# A minibinder against an ascidian myelin P2-like protein

The starting design is an 83-residue minibinder that sets its first helix and a β-sheet against a mostly helical patch on a myelin P2-like protein from Ascidiacea. All structures and effects on binding described here are computed, and none is measured.

Target sequence: MASPLFGKWKLEKSDNFDNYMKAVGVNIALRKMGAVVSSTSEISDVGGNKLRINTQSTFKSADVTFPLGEEFEEHTMDGRVTKTTIVWEGNDKLHQVQKWNDGKRICTLDWIYVDGGMDLRLECDGVVCVRHHSKC

Starting binder: MEYGFRRIDSKEYVRLVKEAFEKPSAEVGFADLEYEGREFVRAKIEENGEKVIFLLDVETDIDYEAEDDDEVREIMESIVENQ

Backbone model:
Amino acid sequence: MASPLFGKWKLEKSDNFDNYMKAVGVNIALRKMGAVVSSTSEISDVGGNKLRINTQSTFKSADVTFPLGEEFEEHTMDGRVTKTTIVWEGNDKLHQVQKWNDGKRICTLDWIYVDGGMDLRLECDGVVCVRHHSKC
Amino acid sequence: MEYGFRRIDSKEYVRLVKEAFEKPSAEVGFADLEYEGREFVRAKIEENGEKVIFLLDVETDIDYEAEDDDEVREIMESIVENQ
């Protein structure tokens, strides 16, 4: 499947990330690190209805290969173990849902192609963060 | 400080922890702590048998440096006693 989201993306800035991390339950020691982290994320099609998202950062890295539309176990960079589902919404947006604490906690991540860039829109408990990326 | 505990600036805390993450010889650990309902986070850097310990007070966002876990406990006790 062709998508403008495939490729490598450099994080340029974040809007409201500290409040999002608070809503998720990220402790203050890790939130202080999150404020200064630089990162890149590579999104690729690996066949078999699977994608790979490889995030490299100055703090931690995550390399996740997952089946589209099927729940998988995700070990997040902030230390959560979530039940995660990722689906296409059209060919220019990925919709990711993370659930943890026996389904009592939920957040969403939308990977959105926006006019040559990519916005990662994070939401938890009504707190919205947008992390803006450029193609690299 | 004879009366108070050693505070550390948050920017210096971040610098030290970031440097530790970049070193293969260093380990960084975080522990959520609670004392009488008040929340803290202990950050510990270990390298070559040496330890650097930070205690972060969640309520006030004041960061402390501690020599060992006994001092971590003393800091938490002092903060709660004086609230």

Along the binder's helix 1, S10 hydrogen-bonds to target K32, while Y13 lies against target A29 and K32 and hydrogen-bonds to the A29 backbone. V14, V17 and F21 reach target V36, M33 and F59, respectively. From the sheet, F30, V41 and L56 cover target N27 through L30, and D61 and D63 form salt bridges with target K32.

Each design is compared with the reference, the best one so far, and only an improvement replaces it. All mutations are in the binder.

## Helix 1 and strand 1

The first design carries K18E and scores far below the reference. Binder K18 only grazes target M33 and T58, and the mutant cannot be placed reliably. So light a contact does not explain the drop.

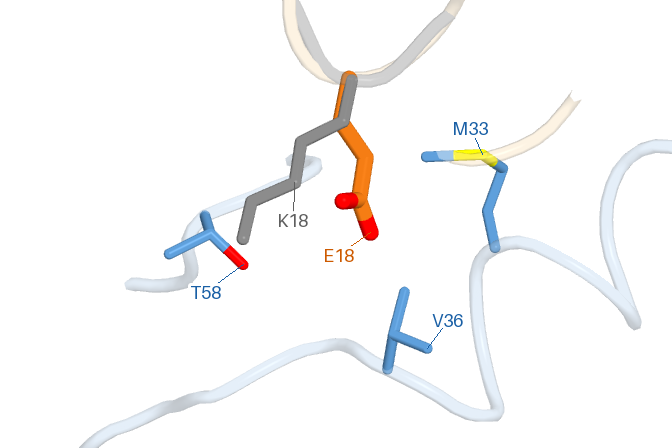
K18E overlaid on the reference pose near target M33, V36 and T58, with the old side chain gray, the new one orange and target residues blue. In every panel, a dashed line is a polar contact in that particular model; some don't hold up in repeat predictions, and the text doesn't count them.

With K18R, F21Y and L56A together, predicted affinity falls sharply, and no dependable pose emerges. Arginine keeps the charge, but tyrosine brings a hydroxyl toward target F59, and alanine removes most of a side chain covering target I28, A29 and K32. Their effects cannot be separated.

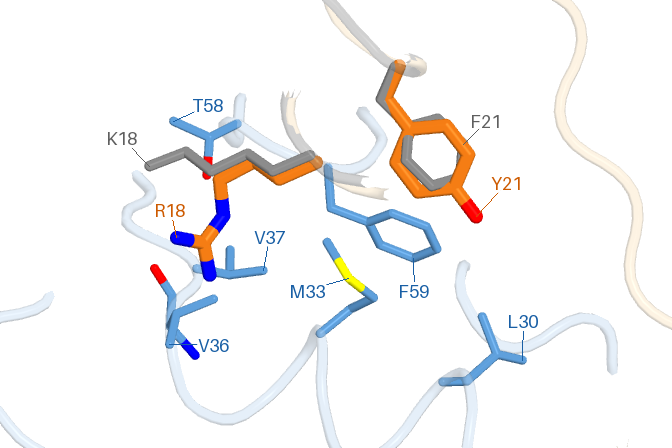
F21Y and K18R overlaid on the reference pose, with target L30, M33, V36, V37, T58 and F59.

F21A alone is expected to hurt badly. A methyl group replaces the ring resting on target F59, and the binder's position becomes uncertain. In this background, the loss of nonpolar contact may be too much to absorb.

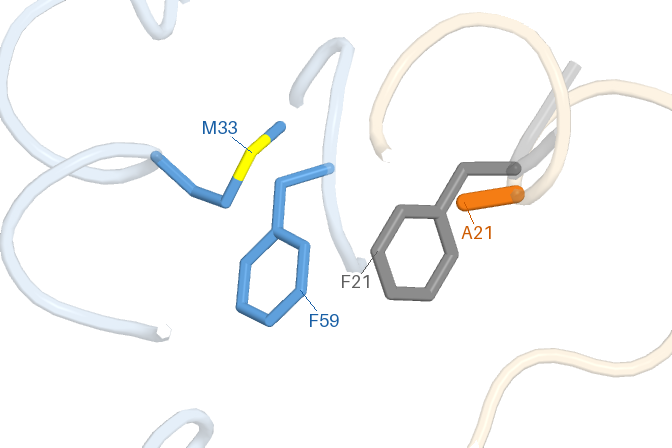
F21A overlaid on the reference pose beside target M33 and F59.

Pairing P24E with F30L also scores far lower, with no convincing complex. Binder P24 has no lasting target contact, although proline may stiffen its loop. F30 covers target A29 and L30, and leucine offers them a smaller surface. Either mutation could be responsible.

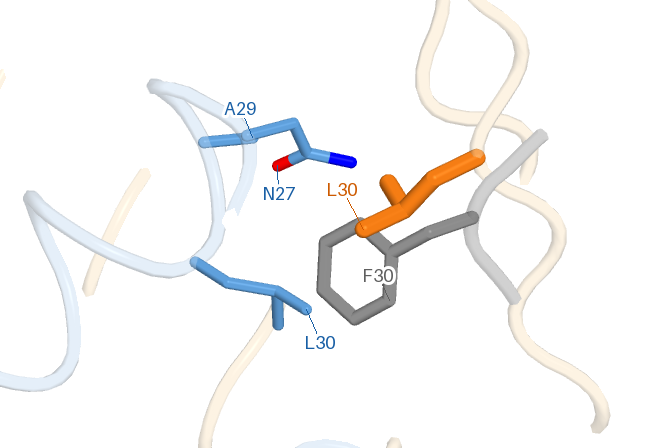
F30L with target N27, A29 and L30.

## Strands 3 and 4 and the opposite helix

Next come L56F, D61E and D63E, and predicted affinity rises. Binder F56 meets the same target residues as leucine did, I28, A29 and K32, with a broader face. E61, a methylene longer than aspartate, trades target K32 for salt bridges with K22 and R31, while E63 keeps the bridge to K32.

Elsewhere, binder Y13 gains target M33, V41 shifts from target A29 to I28, and D32 loses its hydrogen bond to target N27. Fuller packing and better-distributed charge pairs plausibly help, but the credit belongs to the set. All three mutations enter the reference.

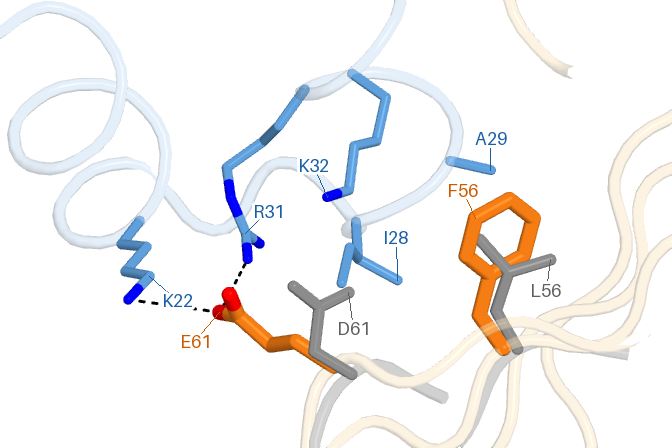
L56F and D61E with target K22, I28, A29, R31 and K32.

On this background, K18E leaves predicted affinity about level. Binder K18 leans on target M33, whereas E18 leans on V36, apparently an even exchange. The mutation is not kept, but its cost evidently depends on the rest of the binder.

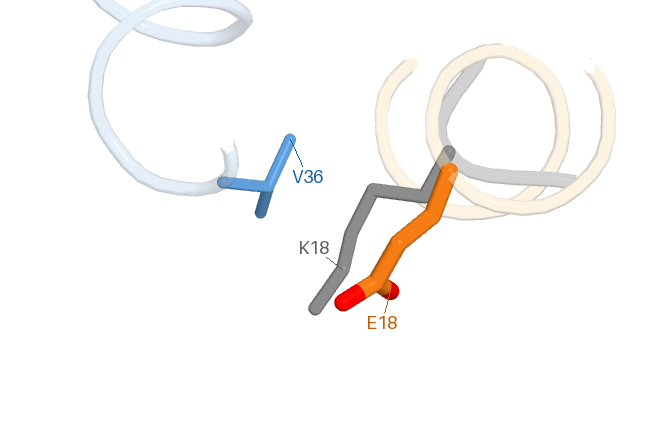
K18E beside target V36, with the earlier binder overlaid on the new pose.

A design combining A43M, E61M and E63Y scores far below the reference and has no credible placement. It removes the carboxylates paired with target K22, R31 and K32, a likely penalty. Methionine might also crowd target A29, which binder A43 only brushes.

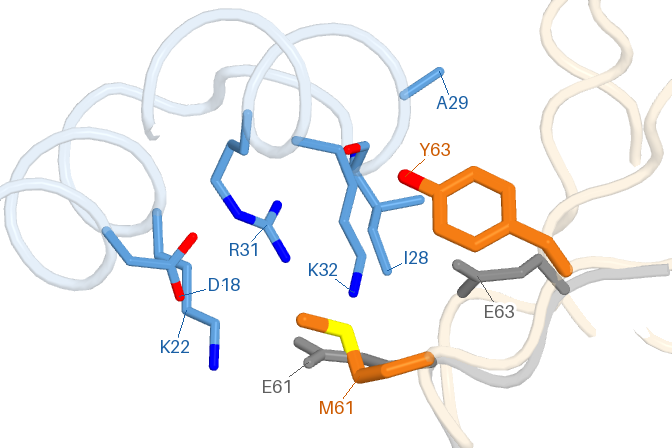
E61M and E63Y overlaid on the reference pose, with target D18, K22, I28, A29, R31 and K32.

F56Y lowers predicted affinity steeply. The only addition is a hydroxyl on the ring lying against target I28, A29 and K32. The pose is unresolved, but a buried hydroxyl needs both room and a hydrogen-bonding partner, and may lack them here.

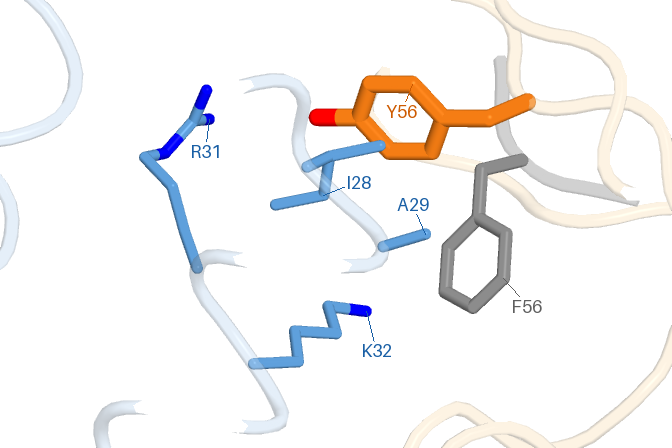
F56Y with target I28, A29, R31 and K32.

## The aromatic contacts and the acidic edge

F21H and F30L together are expected to hurt greatly. Histidine puts a polar ring where phenylalanine met target F59, and leucine reduces the cover over target A29 and L30. No firm pose results. This second poor showing casts suspicion on F30L without isolating it.

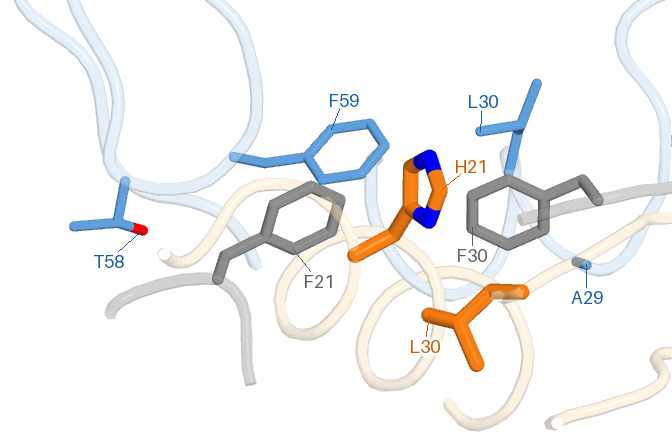
F30L and F21H overlaid on the reference pose, with target A29, L30, T58 and F59.

For Y13V, the predicted loss is large, and the binder no longer settles in a clear position. Valine cannot supply tyrosine's hydrogen bond to the target A29 backbone, and is probably too short to span A29, K32 and M33. Both hydroxyl and ring may matter.

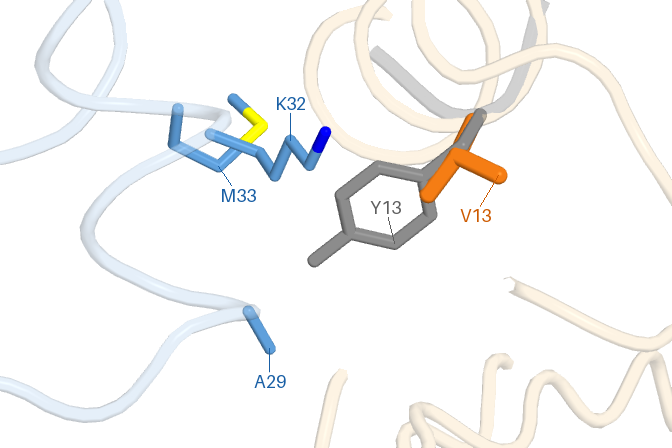
Y13V overlaid on the reference pose, with target A29, K32 and M33.

Introducing E61Y and E63P sends predicted affinity far down and leaves the arrangement in doubt. Neither residue can form the glutamates' salt bridges with target K22, R31 and K32. Proline, lacking a backbone NH, may also disturb strand 4.

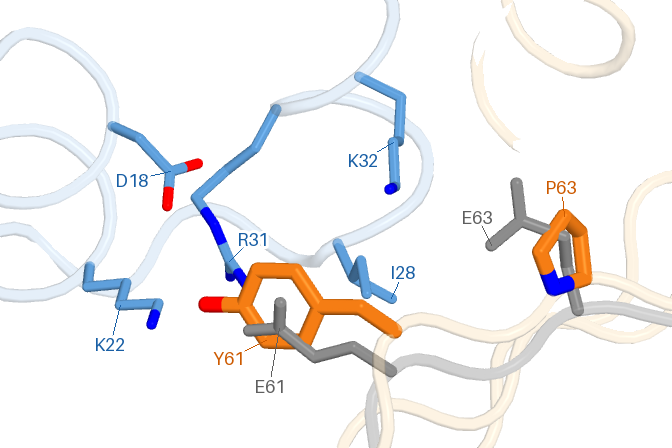
E61Y and E63P overlaid on the reference pose, with target D18, K22, I28, R31 and K32.

The design with Y13A, F21H and E61R scores far lower, without a trustworthy pose. It strips away the tyrosine contacts, places a polar ring by target F59, and sets a positive charge where glutamate paired with target K22 and R31. Any of these could contribute.

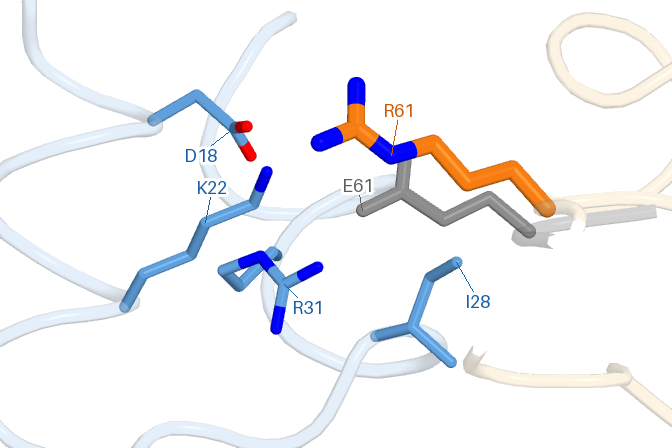
E61R overlaid on the reference pose, with target D18, K22, I28 and R31.

F56S is expected to hurt severely, and its complex is poorly defined. Small, polar serine cannot replace the ring over target I28, A29 and K32. Taken with F56Y, this suggests that the position favors bulk without a polar group.

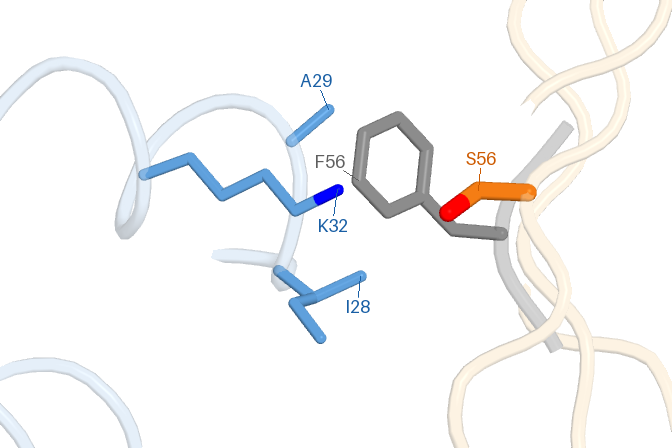
F56S with target I28, A29 and K32.

Under Y13R, V41T and E61D, predicted affinity drops heavily and no clear pose remains. Arginine brings like charge toward target K32, threonine adds polarity beside target N27 and I28, and aspartate may fall short of target K22 and R31. The starting design accommodates D61, so that mutation alone need not explain the collapse.

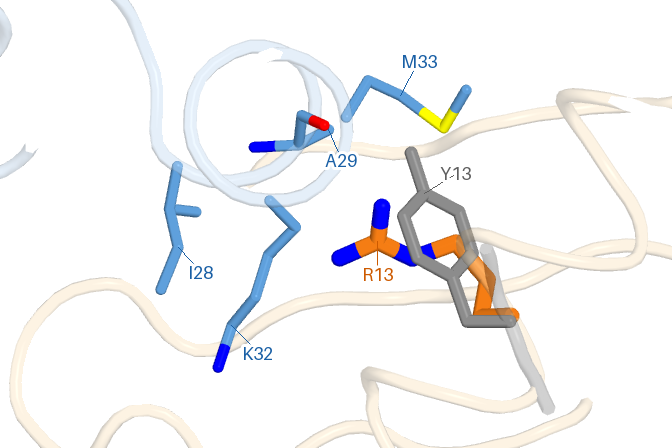
Y13R overlaid on the reference pose, with target I28, A29, K32 and M33.

## The loop after strand 3 and the surrounding contacts

V58A scores above the reference and is carried forward. Neither valine nor alanine at this binder loop position touches the target consistently, so the contacts leave the gain unexplained. An indirect effect on the loop between F56 and E61 is possible.

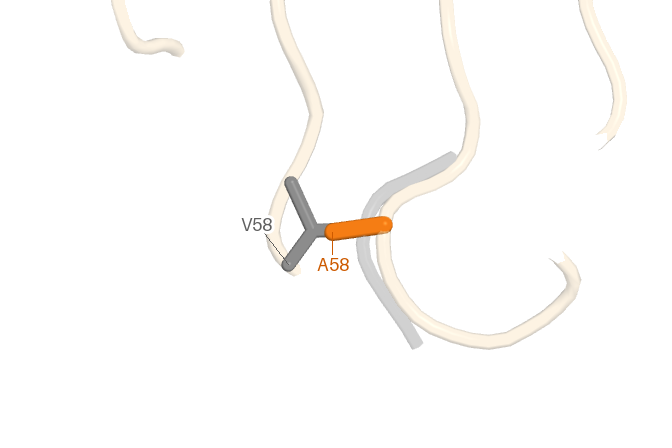
V58A, with no target residue near enough to be drawn.

K18E and F21A now appear together, and the pair is expected to help. Where binder K18 only skimmed target M33 and T58, E18 lies against V37 and T58 and hydrogen-bonds to T58. A21 still meets target F59, which binder V17 now reaches too. Binder S10 loses its packing against target K32 but retains the hydrogen bond.

The smaller residue at 21 may let the helix settle closer to the target loop. Each mutation alone scores far below the starting design, so the gain appears to depend on their pairing, the intervening mutations, or both. The pair joins the reference.

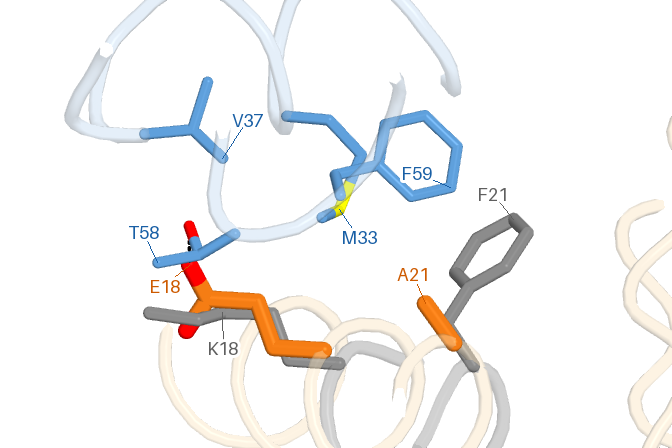
K18E and F21A with target M33, V37, T58 and F59.

With A58V and E63G, the design falls far below the reference and lacks a reliable pose. Valine reverses an earlier gain at a position that now just brushes target I28. Glycine gives up both packing and a salt bridge with target K32, and may loosen the strand.

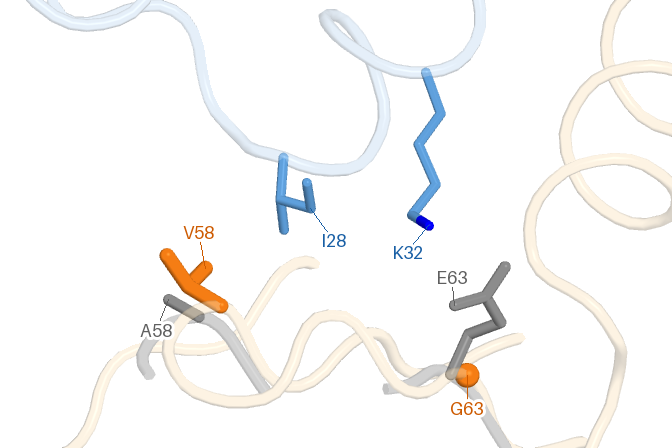
A58V and E63G overlaid on the reference pose, with target I28 and K32.

Y13E, V17N and F30Y bring a steep fall in predicted affinity, with the placement uncertain. Glutamate removes the ring over target A29, K32 and M33. Asparagine and tyrosine add polar groups where binder V17 and F30 meet target L30, M33 and F59. Burying such groups is probably costly, though no individual effect is established.

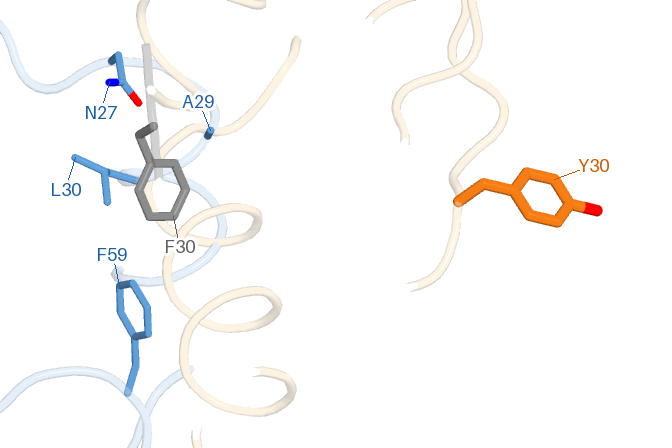
F30Y overlaid on the reference pose, with target N27, A29, L30 and F59.

Combining A21Q, F56N and E61K is expected to hurt considerably, with a large drop and no well-supported complex. Polar amides replace the nonpolar contacts with target F59 and with I28, A29 and K32. Lysine would also be expected to repel target K22 and R31.

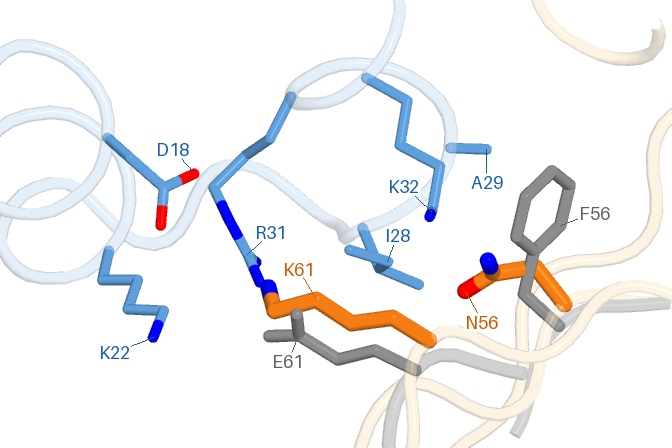
E61K and F56N overlaid on the reference pose, with target D18, K22, I28, A29, R31 and K32.

## What the target asks of a binder

The best design carries K18E, F21A, L56F, V58A, D61E and D63E. It scores far above the starting design, and its interface is modelled with confidence.

Final binder: MEYGFRRIDSKEYVRLVEEAAEKPSAEVGFADLEYEGREFVRAKIEENGEKVIFLFDAETEIEYEAEDDDEVREIMESIVENQ

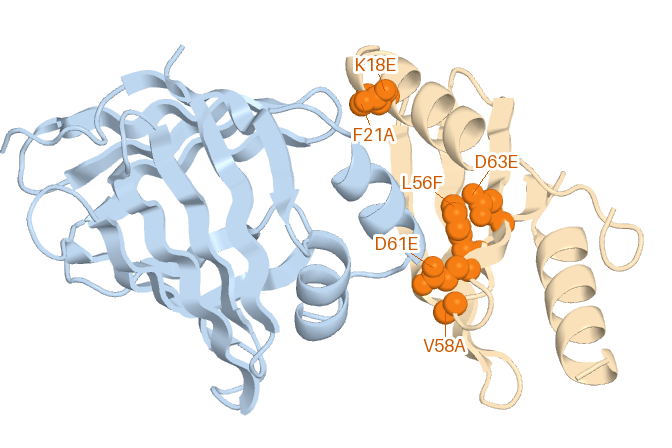
The final complex, with the target pale blue, the binder pale orange and the side chains that differ from the start as orange spheres.

The predictions favor nonpolar cover over target I28, A29, L30, M33 and F59. Binder Y13 supplies a ring and a hydrogen bond to the target backbone, and F56 supplies an unsubstituted ring. Single mutations support both choices. F30, flanked by V14, V17 and V41, completes the surface, although the evidence for these is less direct.

At the edge, the predictions favor acidic residues with reach: binder E61 for target K22 and R31, and E63 for target K32, which also hydrogen-bonds to binder S10. Alanine is preferred to valine at binder position 58. Binder E18 and A21 suit the target loop around T58 and F59, but are favored only as a pair in the final background.

The changes to avoid, by these predictions, are shrinking Y13, making position 56 polar, and removing or reversing the charges at 61 and 63, the last judged only in combination with other mutations.